# A helical minibinder against an ArsR family regulator

The chemical problem at this site was how to cover a largely nonpolar, helical surface that had charged and polar side chains scattered along its borders. A binder had to match the shape of the oily part while leaving the polar groups either a partner or access to water. The target was an ArsR family transcriptional regulator from Verrucomicrobiota, possibly a single domain of the protein, and the binder was an 87-residue minibinder. All structures and changes in binding described here came from computation, not from experiment.

Target sequence: MIRCTGKLSGICRPGRPRRITLPAWRSARAVDNPSQLFKAFADTTRLRILNLLAQRDHCVCEFQGILRLPQPTISRHLAYLRRSGLVQEARYGKWIMYSLAEPRNEVHAALLHCVRGCFPKIDFLQRDIERDKKTKPILCR

Starting binder: GMSHYNEDAKKFLKFLDKLADKYAKKGDISKESKKIFKKMLKALMKGDKKKFKKYEKKFKKILKNASELARDLFYFIVILHKLFLGQ

Folding the sequences together gives this model.
Amino acid sequence: MIRCTGKLSGICRPGRPRRITLPAWRSARAVDNPSQLFKAFADTTRLRILNLLAQRDHCVCEFQGILRLPQPTISRHLAYLRRSGLVQEARYGKWIMYSLAEPRNEVHAALLHCVRGCFPKIDFLQRDIERDKKTKPILCR
Amino acid sequence: GMSHYNEDAKKFLKFLDKLADKYAKKGDISKESKKIFKKMLKALMKGDKKKFKKYEKKFKKILKNASELARDLFYFIVILHKLFLGQ
């Protein structure tokens, strides 16, 4: 595991990952379709991923460990969320980190507001957050 | 009413109610889809699981003929019901 490069000893304060790989025109087109946004939210696994990304950025291996799901399952859902415009990826050192995309319209913003404010209070989603808190972030190893 | 929801959940559910009116006014969903969706949403707001199931069944009857957006809203509110009411 890799420690965070020189930020805080034993406590991680990750900065925002650099955007390296996602063209803006693809993200903008995906989020302009409200049907795709609602469809992306109609899956329990994707809701669990979005809830964790609202806490902090994650890599695939962290999702695999916290959600206790196979990597191919996580990767398919991340690809879906990326295509819908809800999630973006960026390179941070040797890691591909995923984050919530910035809202581009009213529906996108309202959905993110619900993810940040509604989801943490729901029992099984709160349990995912608790497991996340007990996991040392990959960038701090 | 909505006493079991935090303020963020209340705000979001009210936003969905207004959004359904907007979509029907623009013709993106039918008036029938809007009517049933709003009844499902009202049942969700009240925590009335029986009424939610009643209107879920009614929406299913029109689902084949509903617009793509109306179908996606339907599946979304069904997942919201499970999420918010602990089921």

In the starting model, binder helix 1 ran along the target helix containing E106, A110 and C114. Binder helix 4 crossed target S35, F38 and A42 and reached the region around F119. Each mutant was made from the best design up to that point, called the template, and was compared with it. Replacements always refer to binder residues.

## Helix 2 and the surroundings of target F38

F37→L changed a residue in binder helix 2 that had no consistent contact with the target. Predicted affinity rose, and this mutant became the template. L37 also stayed clear of the target, so the contacts did not explain the gain. The smaller side chain may have suited the binder's own packing.

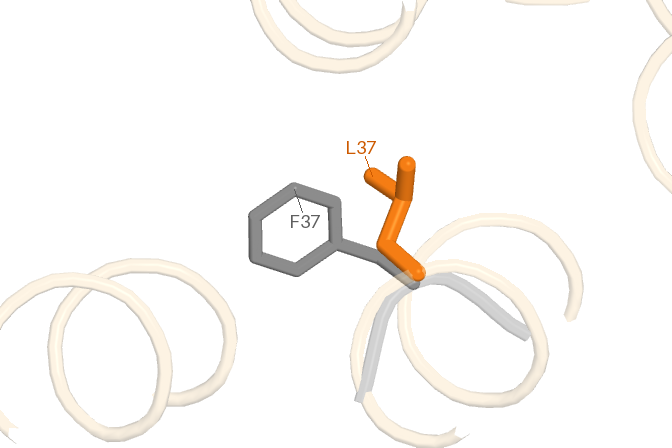
F37→L, with no target residue near enough to draw; close-ups show the old side chain in gray, the new one in orange and target residues in blue. Throughout, dashed lines are the polar contacts of just the one model drawn; the text counts only contacts that most of the models share.

Y23→I and E68→K were made together. Y23, in helix 1, lay against target P34 and F38, while E68, in helix 4, grazed S35, Q36 and K39, having formed a salt bridge with K39 in the starting model. Predicted affinity fell sharply. I23 kept F38 but lost P34, and K68 hydrogen-bonded to S35. Binder L19 picked up F38, and D72 lost its contact with K39. Shorter reach at 23 or a positive charge near target K39 could have been responsible, but the two effects could not be separated.

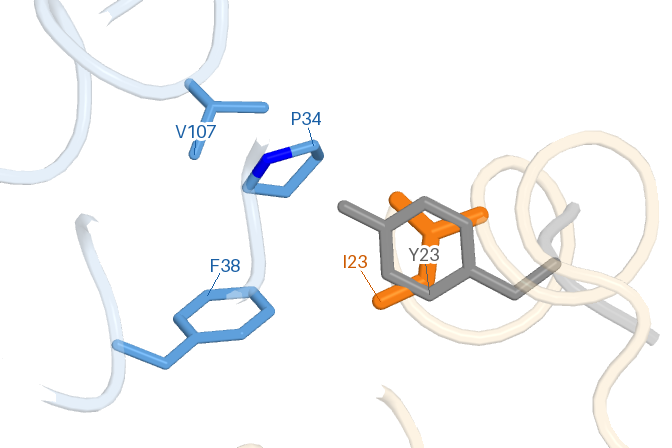
Y23→I, shown with target P34, F38 and V107.

L19→F enlarged a helix 1 residue that rested on target V107. By the model, the mutant was much less likely to bind. F19 reached P34 and F38 as well as V107, and binder L16 also met F38, but Y23 lost its contact with that ring. The added bulk probably crowded a patch that was already occupied, so touching more of the target brought no benefit.

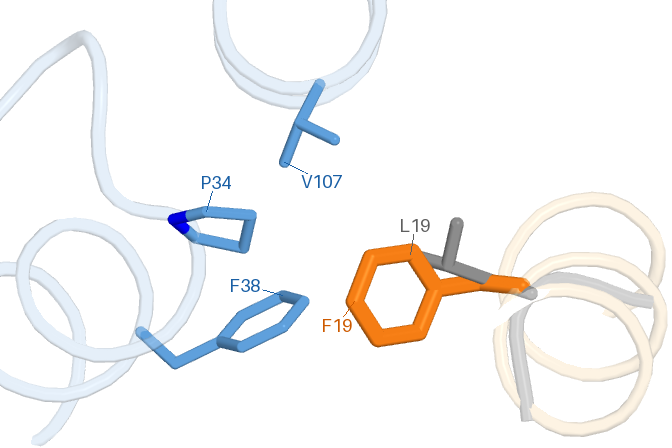
L19→F beside target P34, F38 and V107.

L73→K put a charged side chain in place of a helix 4 leucine that leaned on target F38. Predicted affinity dropped steeply, and the model could no longer place the binder with confidence. Lysine probably could not keep its amino group hydrated in this nonpolar setting.

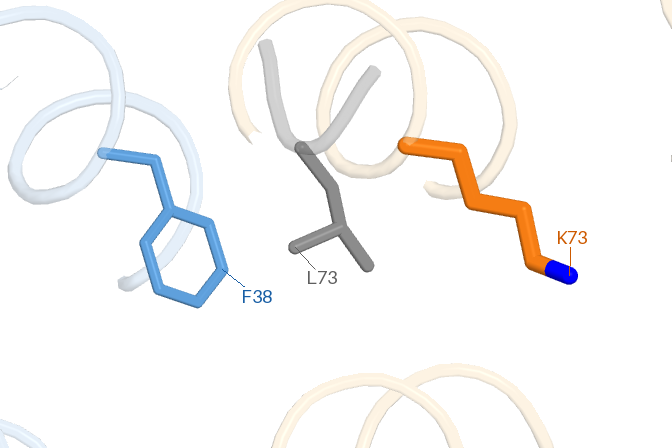
L73→K next to target F38.

## The aromatic positions and their neighbors

F15→V shortened a helix 1 side chain that spread over target E106, V107 and A110. The result was a large fall in predicted affinity. V15 only brushed A110. Binder D8 gained a salt bridge to K121, but L83 lost F119 and F84 lost C118, suggesting that the whole binder had shifted. Valine was probably too short to span the gap between the helices, and its branched side chain is also less suited to a helix.

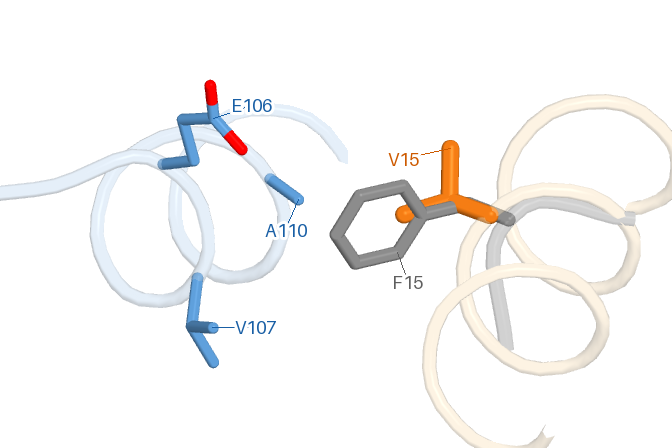
F15→V facing target E106, V107 and A110.

Y23→L changed only the tyrosine that covered target P34 and F38. The model rated this mutant far less likely to bind. L23 held no lasting contact with the target. Proline and phenylalanine both make good partners for an aromatic ring, and in this template nothing appeared to make up for the loss of that pairing.

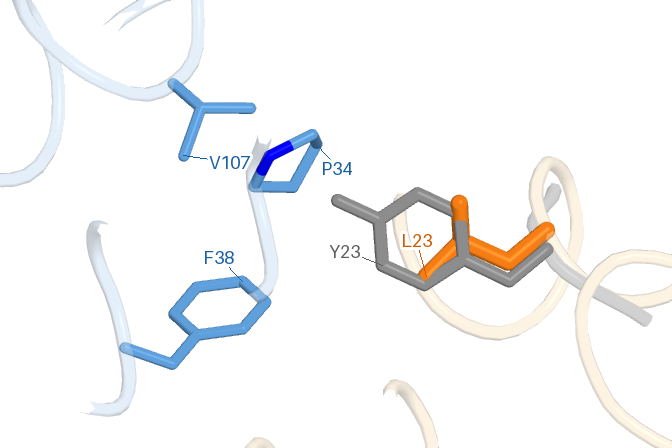
Y23→L with target P34, F38 and V107.

A9→T altered a small helix 1 residue that just reached target C118. Predicted affinity went up, and T9 was carried forward alongside L37. The threonine made light contact with both G117 and C118. It may have filled a little empty space at the end of the target helix, although such faint contacts were only a partial explanation.

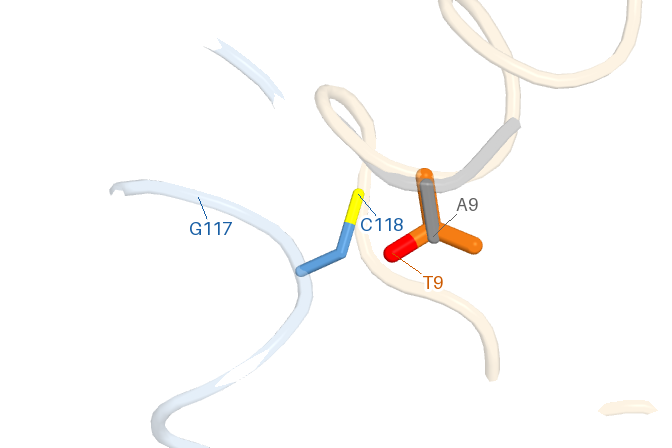
A9→T near target G117 and C118.

F12→R and F15→M replaced neighboring rings on helix 1. F12 sat among target A110, L111, C114 and C118, and F15 covered E106, V107 and A110. Predicted affinity fell a long way, with no reliable model of the complex. Forcing a charged arginine into the nonpolar surroundings of position 12 was a plausible cause, though methionine may have contributed.

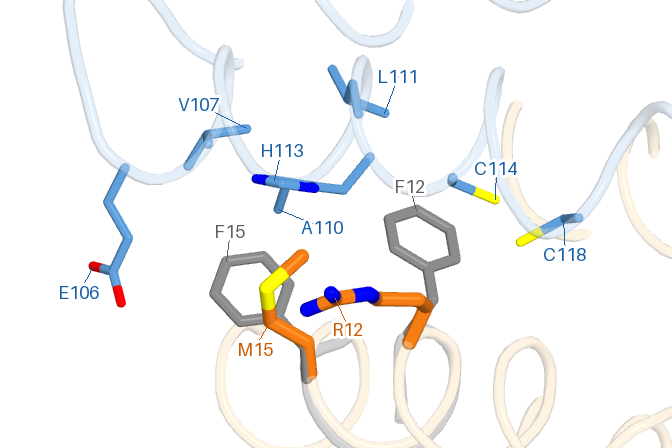
F12→R and F15→M, with the mutant laid onto the template's pose beside target E106, V107, A110, L111, H113, C114 and C118.

D72→N and F76→K both lay in helix 4. D72 hydrogen-bonded to target S35 and lay against K39, while F76 nestled among F38, F41 and L111. This pair made binding far less likely in the model, which found no convincing arrangement of the two chains. Asparagine resembles aspartate in size and can still form hydrogen bonds, so suspicion fell mainly on the lysine, whose charge would have faced a hydrophobic cluster. That remained an inference, since neither replacement was tested alone.

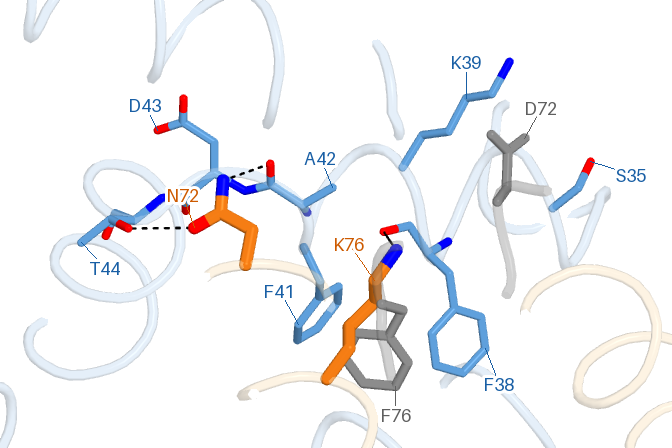
F76→K and D72→N, shown with target S35, F38, K39, F41, A42, D43 and T44.

F12→L kept position 12 nonpolar but removed the ring that touched target A110, L111, C114 and C118. A steep fall in predicted affinity followed. L12 retained only C114, and binder D8 moved against H113 and hydrogen-bonded to it. Hydrophobic character alone was evidently insufficient here, and the site probably needed the breadth of phenylalanine.

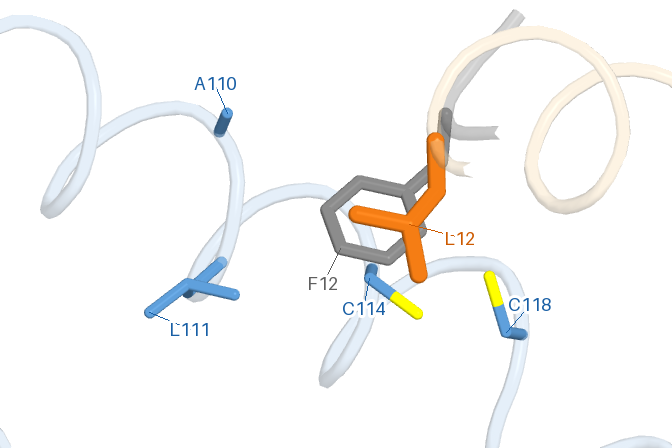
F12→L among target A110, L111, C114 and C118.

D8→I and L16→R were combined on helix 1, where D8 rested on target G117 and L16 skimmed F38. The mutant was much less likely to bind, by the model, and its position on the target was uncertain. Arginine may have brought charge too close to F38 or disturbed the binder's core, and isoleucine may have fitted poorly against G117. Neither could be singled out.

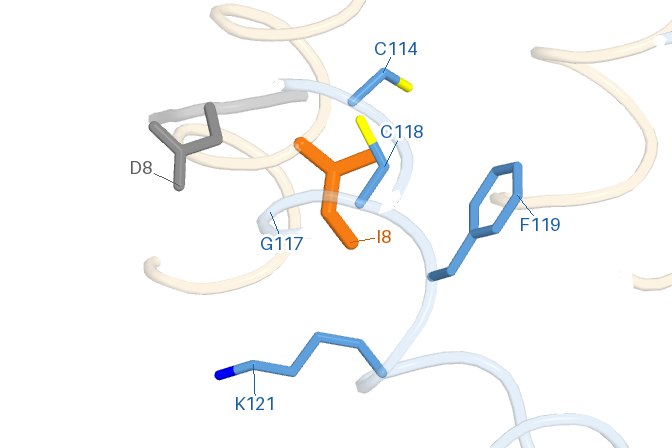
D8→I, with the mutant laid onto the template's pose near target C114, G117, C118, F119 and K121.

## The two ends of the interface

L83→F enlarged a residue late in helix 4 that touched target L47, F119, I122 and F124. Predicted affinity decreased greatly. F83 kept L47, I122 and F124 and added T44 and L125, but it lost F119. Farther away, the salt bridge from binder E68 to K39 was absent. The rigid ring may have been too large to sit as leucine had, pushing helix 4 out of position.

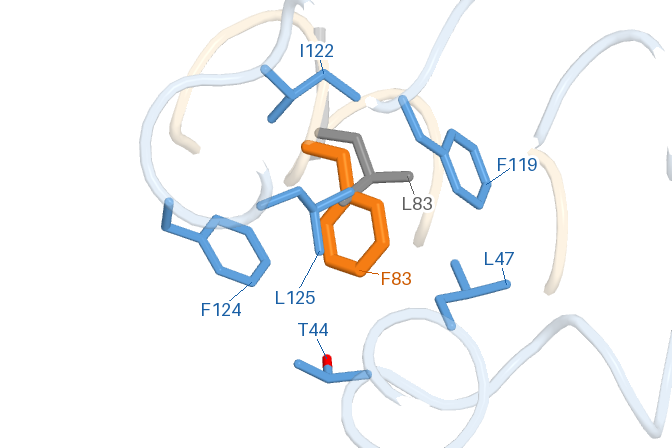
L83→F with target T44, L47, F119, I122, F124 and L125.

F12→L and Y23→E removed rings at separate points along helix 1, one from target A110, L111, C114 and C118, the other from P34 and F38. Binding became far less likely in the model. L12 again held only C114, and E23 found no regular partner. Binder D8 engaged H113 and L16 met F38. Because F12→L had caused a large predicted loss alone, this mutant said little about glutamate at 23.

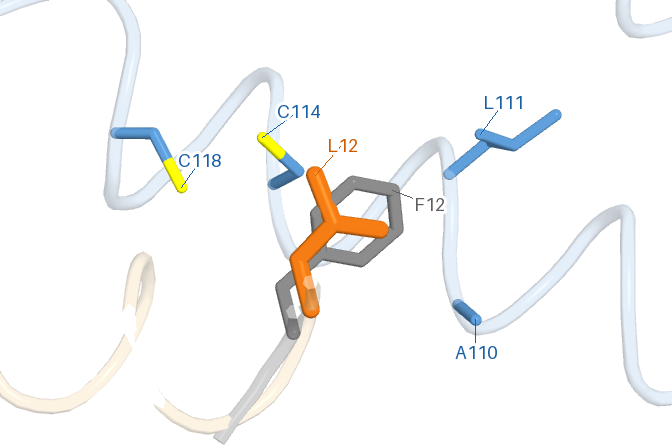
F12→L, drawn from the double mutant, with target A110, L111, C114 and C118.

K22→H replaced the helix 1 lysine that formed a salt bridge with target E106. Predicted affinity fell markedly. H22 had no persistent target contact, while binder L19 gained F38 and I79 gained L47. Histidine is shorter than lysine and mostly uncharged at neutral pH, so it probably could not maintain the ion pair.

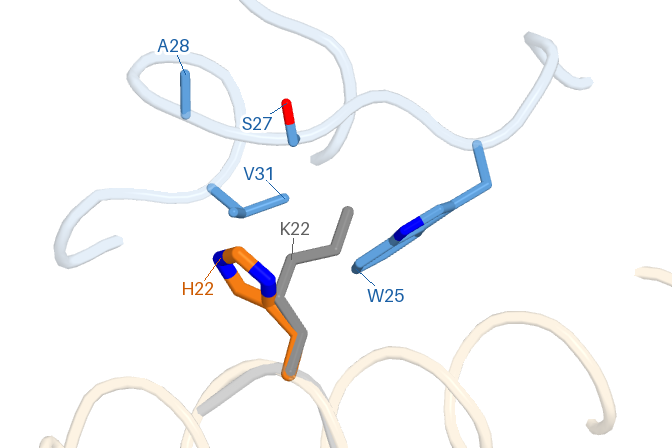
K22→H, with the old binder laid onto the new pose and target W25, S27, A28 and V31 drawn.

## Polar groups on helices 1 and 4

D8→H and F76→Y changed one residue on each interface helix. D8 lay on target G117, and F76 sat among F38, F41 and L111. By the model, the mutant was more likely to bind, and both replacements entered the template. H8 lay against H113 as well as G117, and Y76 kept the phenylalanine's partners while adding A42. Binder L80 and F84 gained F119, whereas L83 lost L47, F84 lost I122 and the E68–K39 salt bridge was absent. Histidine may have offered a broader face to the target helix, and tyrosine may have extended the ring's reach, but credit belonged to the pair.

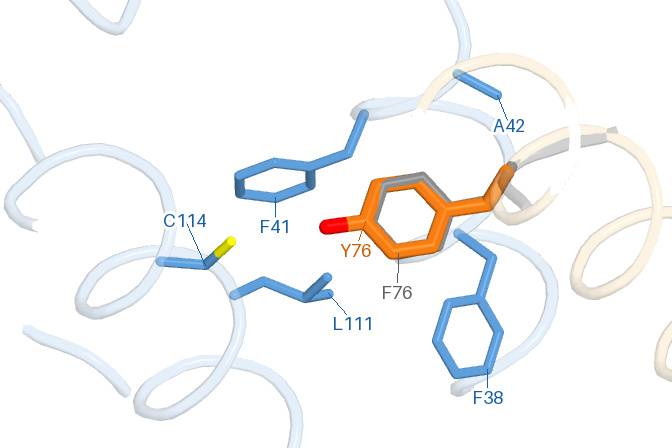
F76→Y among target F38, F41, A42, L111 and C114.

Y23→E and D72→N were then tried together. Y23 covered target P34 and F38, and D72 hydrogen-bonded to S35 while lying against K39. Predicted affinity was essentially unchanged, and the template was kept. E23 only grazed P34, but N72 hydrogen-bonded to S35, including its backbone, and touched F38 and K39. Binder L19 also met F38, and E68 hydrogen-bonded to Q36. These contacts may have offset the missing ring, or the newer template may have depended less on it. In either case, Y23 was not required in every setting.

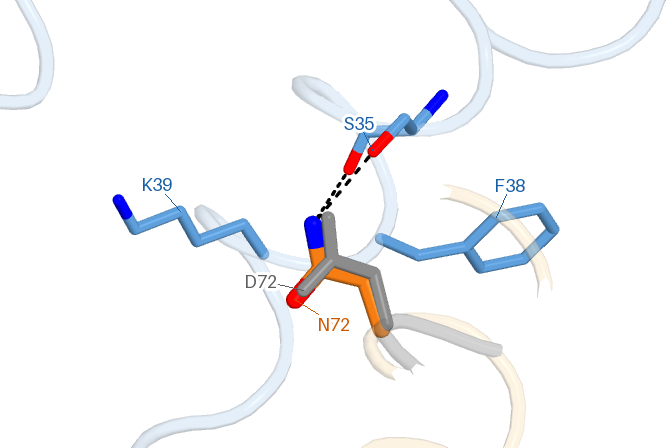
D72→N with target S35, F38 and K39.

F15→R and E68→S replaced the ring over target E106, V107 and A110 and a glutamate that lightly touched S35. The model found this mutant about as likely to bind as the template, which stayed in place. R15 lay against A110, and the backbone of S68 hydrogen-bonded to S35. The long aliphatic stem of arginine may have bridged a gap that valine could not, although no salt bridge to E106 appeared. Compensation from S68 or the newer template was also possible.

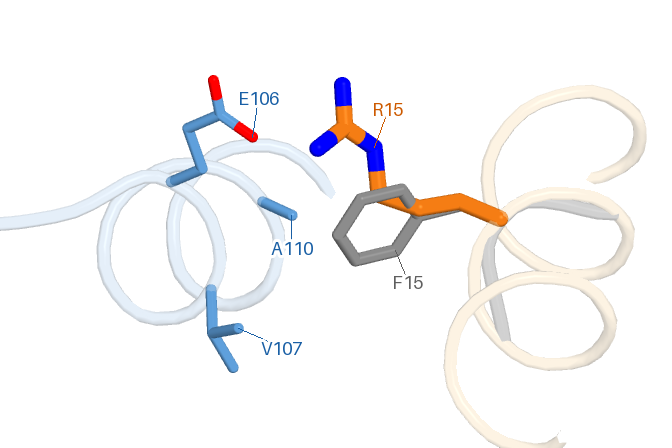
F15→R facing target E106, V107 and A110.

## The resulting complex

The best design overall carried D8→H, A9→T, F37→L and F76→Y. Its predicted affinity was far higher than that of the starting binder, and its interface was modelled with confidence.

Final binder: GMSHYNEHTKKFLKFLDKLADKYAKKGDISKESKKILKKMLKALMKGDKKKFKKYEKKFKKILKNASELARDLFYYIVILHKLFLGQ

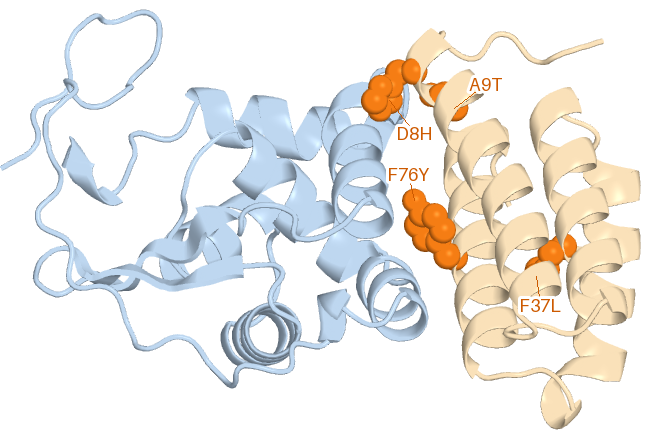
The whole final complex, with the target in pale blue, the binder in pale orange and side chains that differ from the start as orange spheres.

## What the target wants from a binder

The predictions favored a nonpolar center carried by two binder helices. On helix 1, that meant phenylalanine at 12 against target A110, L111, C114 and C118, leucine at 19 against V107, and a side chain with reach at 15. On helix 4, it meant leucine at 73 against F38, an aromatic ring at 76 among F38, F41 and L111, and leucine at 83 against F119, I122 and F124. Binder L69, I79, L80 and F84 completed this surface but were never varied.

At the edges, the predictions favored threonine at 9 near target C118, histidine at 8 when paired with Y76, and a hydrogen-bonding residue at 72 for S35. Lysine was preferred to histidine at 22, although its salt bridge to E106 was not among the final model's contacts. Tyrosine at 23 was the safest choice over P34 and F38. The rings at 15 and 23 could each be given up only in a double mutant of the final template, and without predicted gain. Away from the interface, leucine was favored at 37.

The model argued against shrinking 12 to leucine or 15 to valine, enlarging 19 or 83 to phenylalanine, and placing lysine at 73. Positive charge at 12, 16 or 76 also looked worth avoiding, though that evidence came only from double mutants.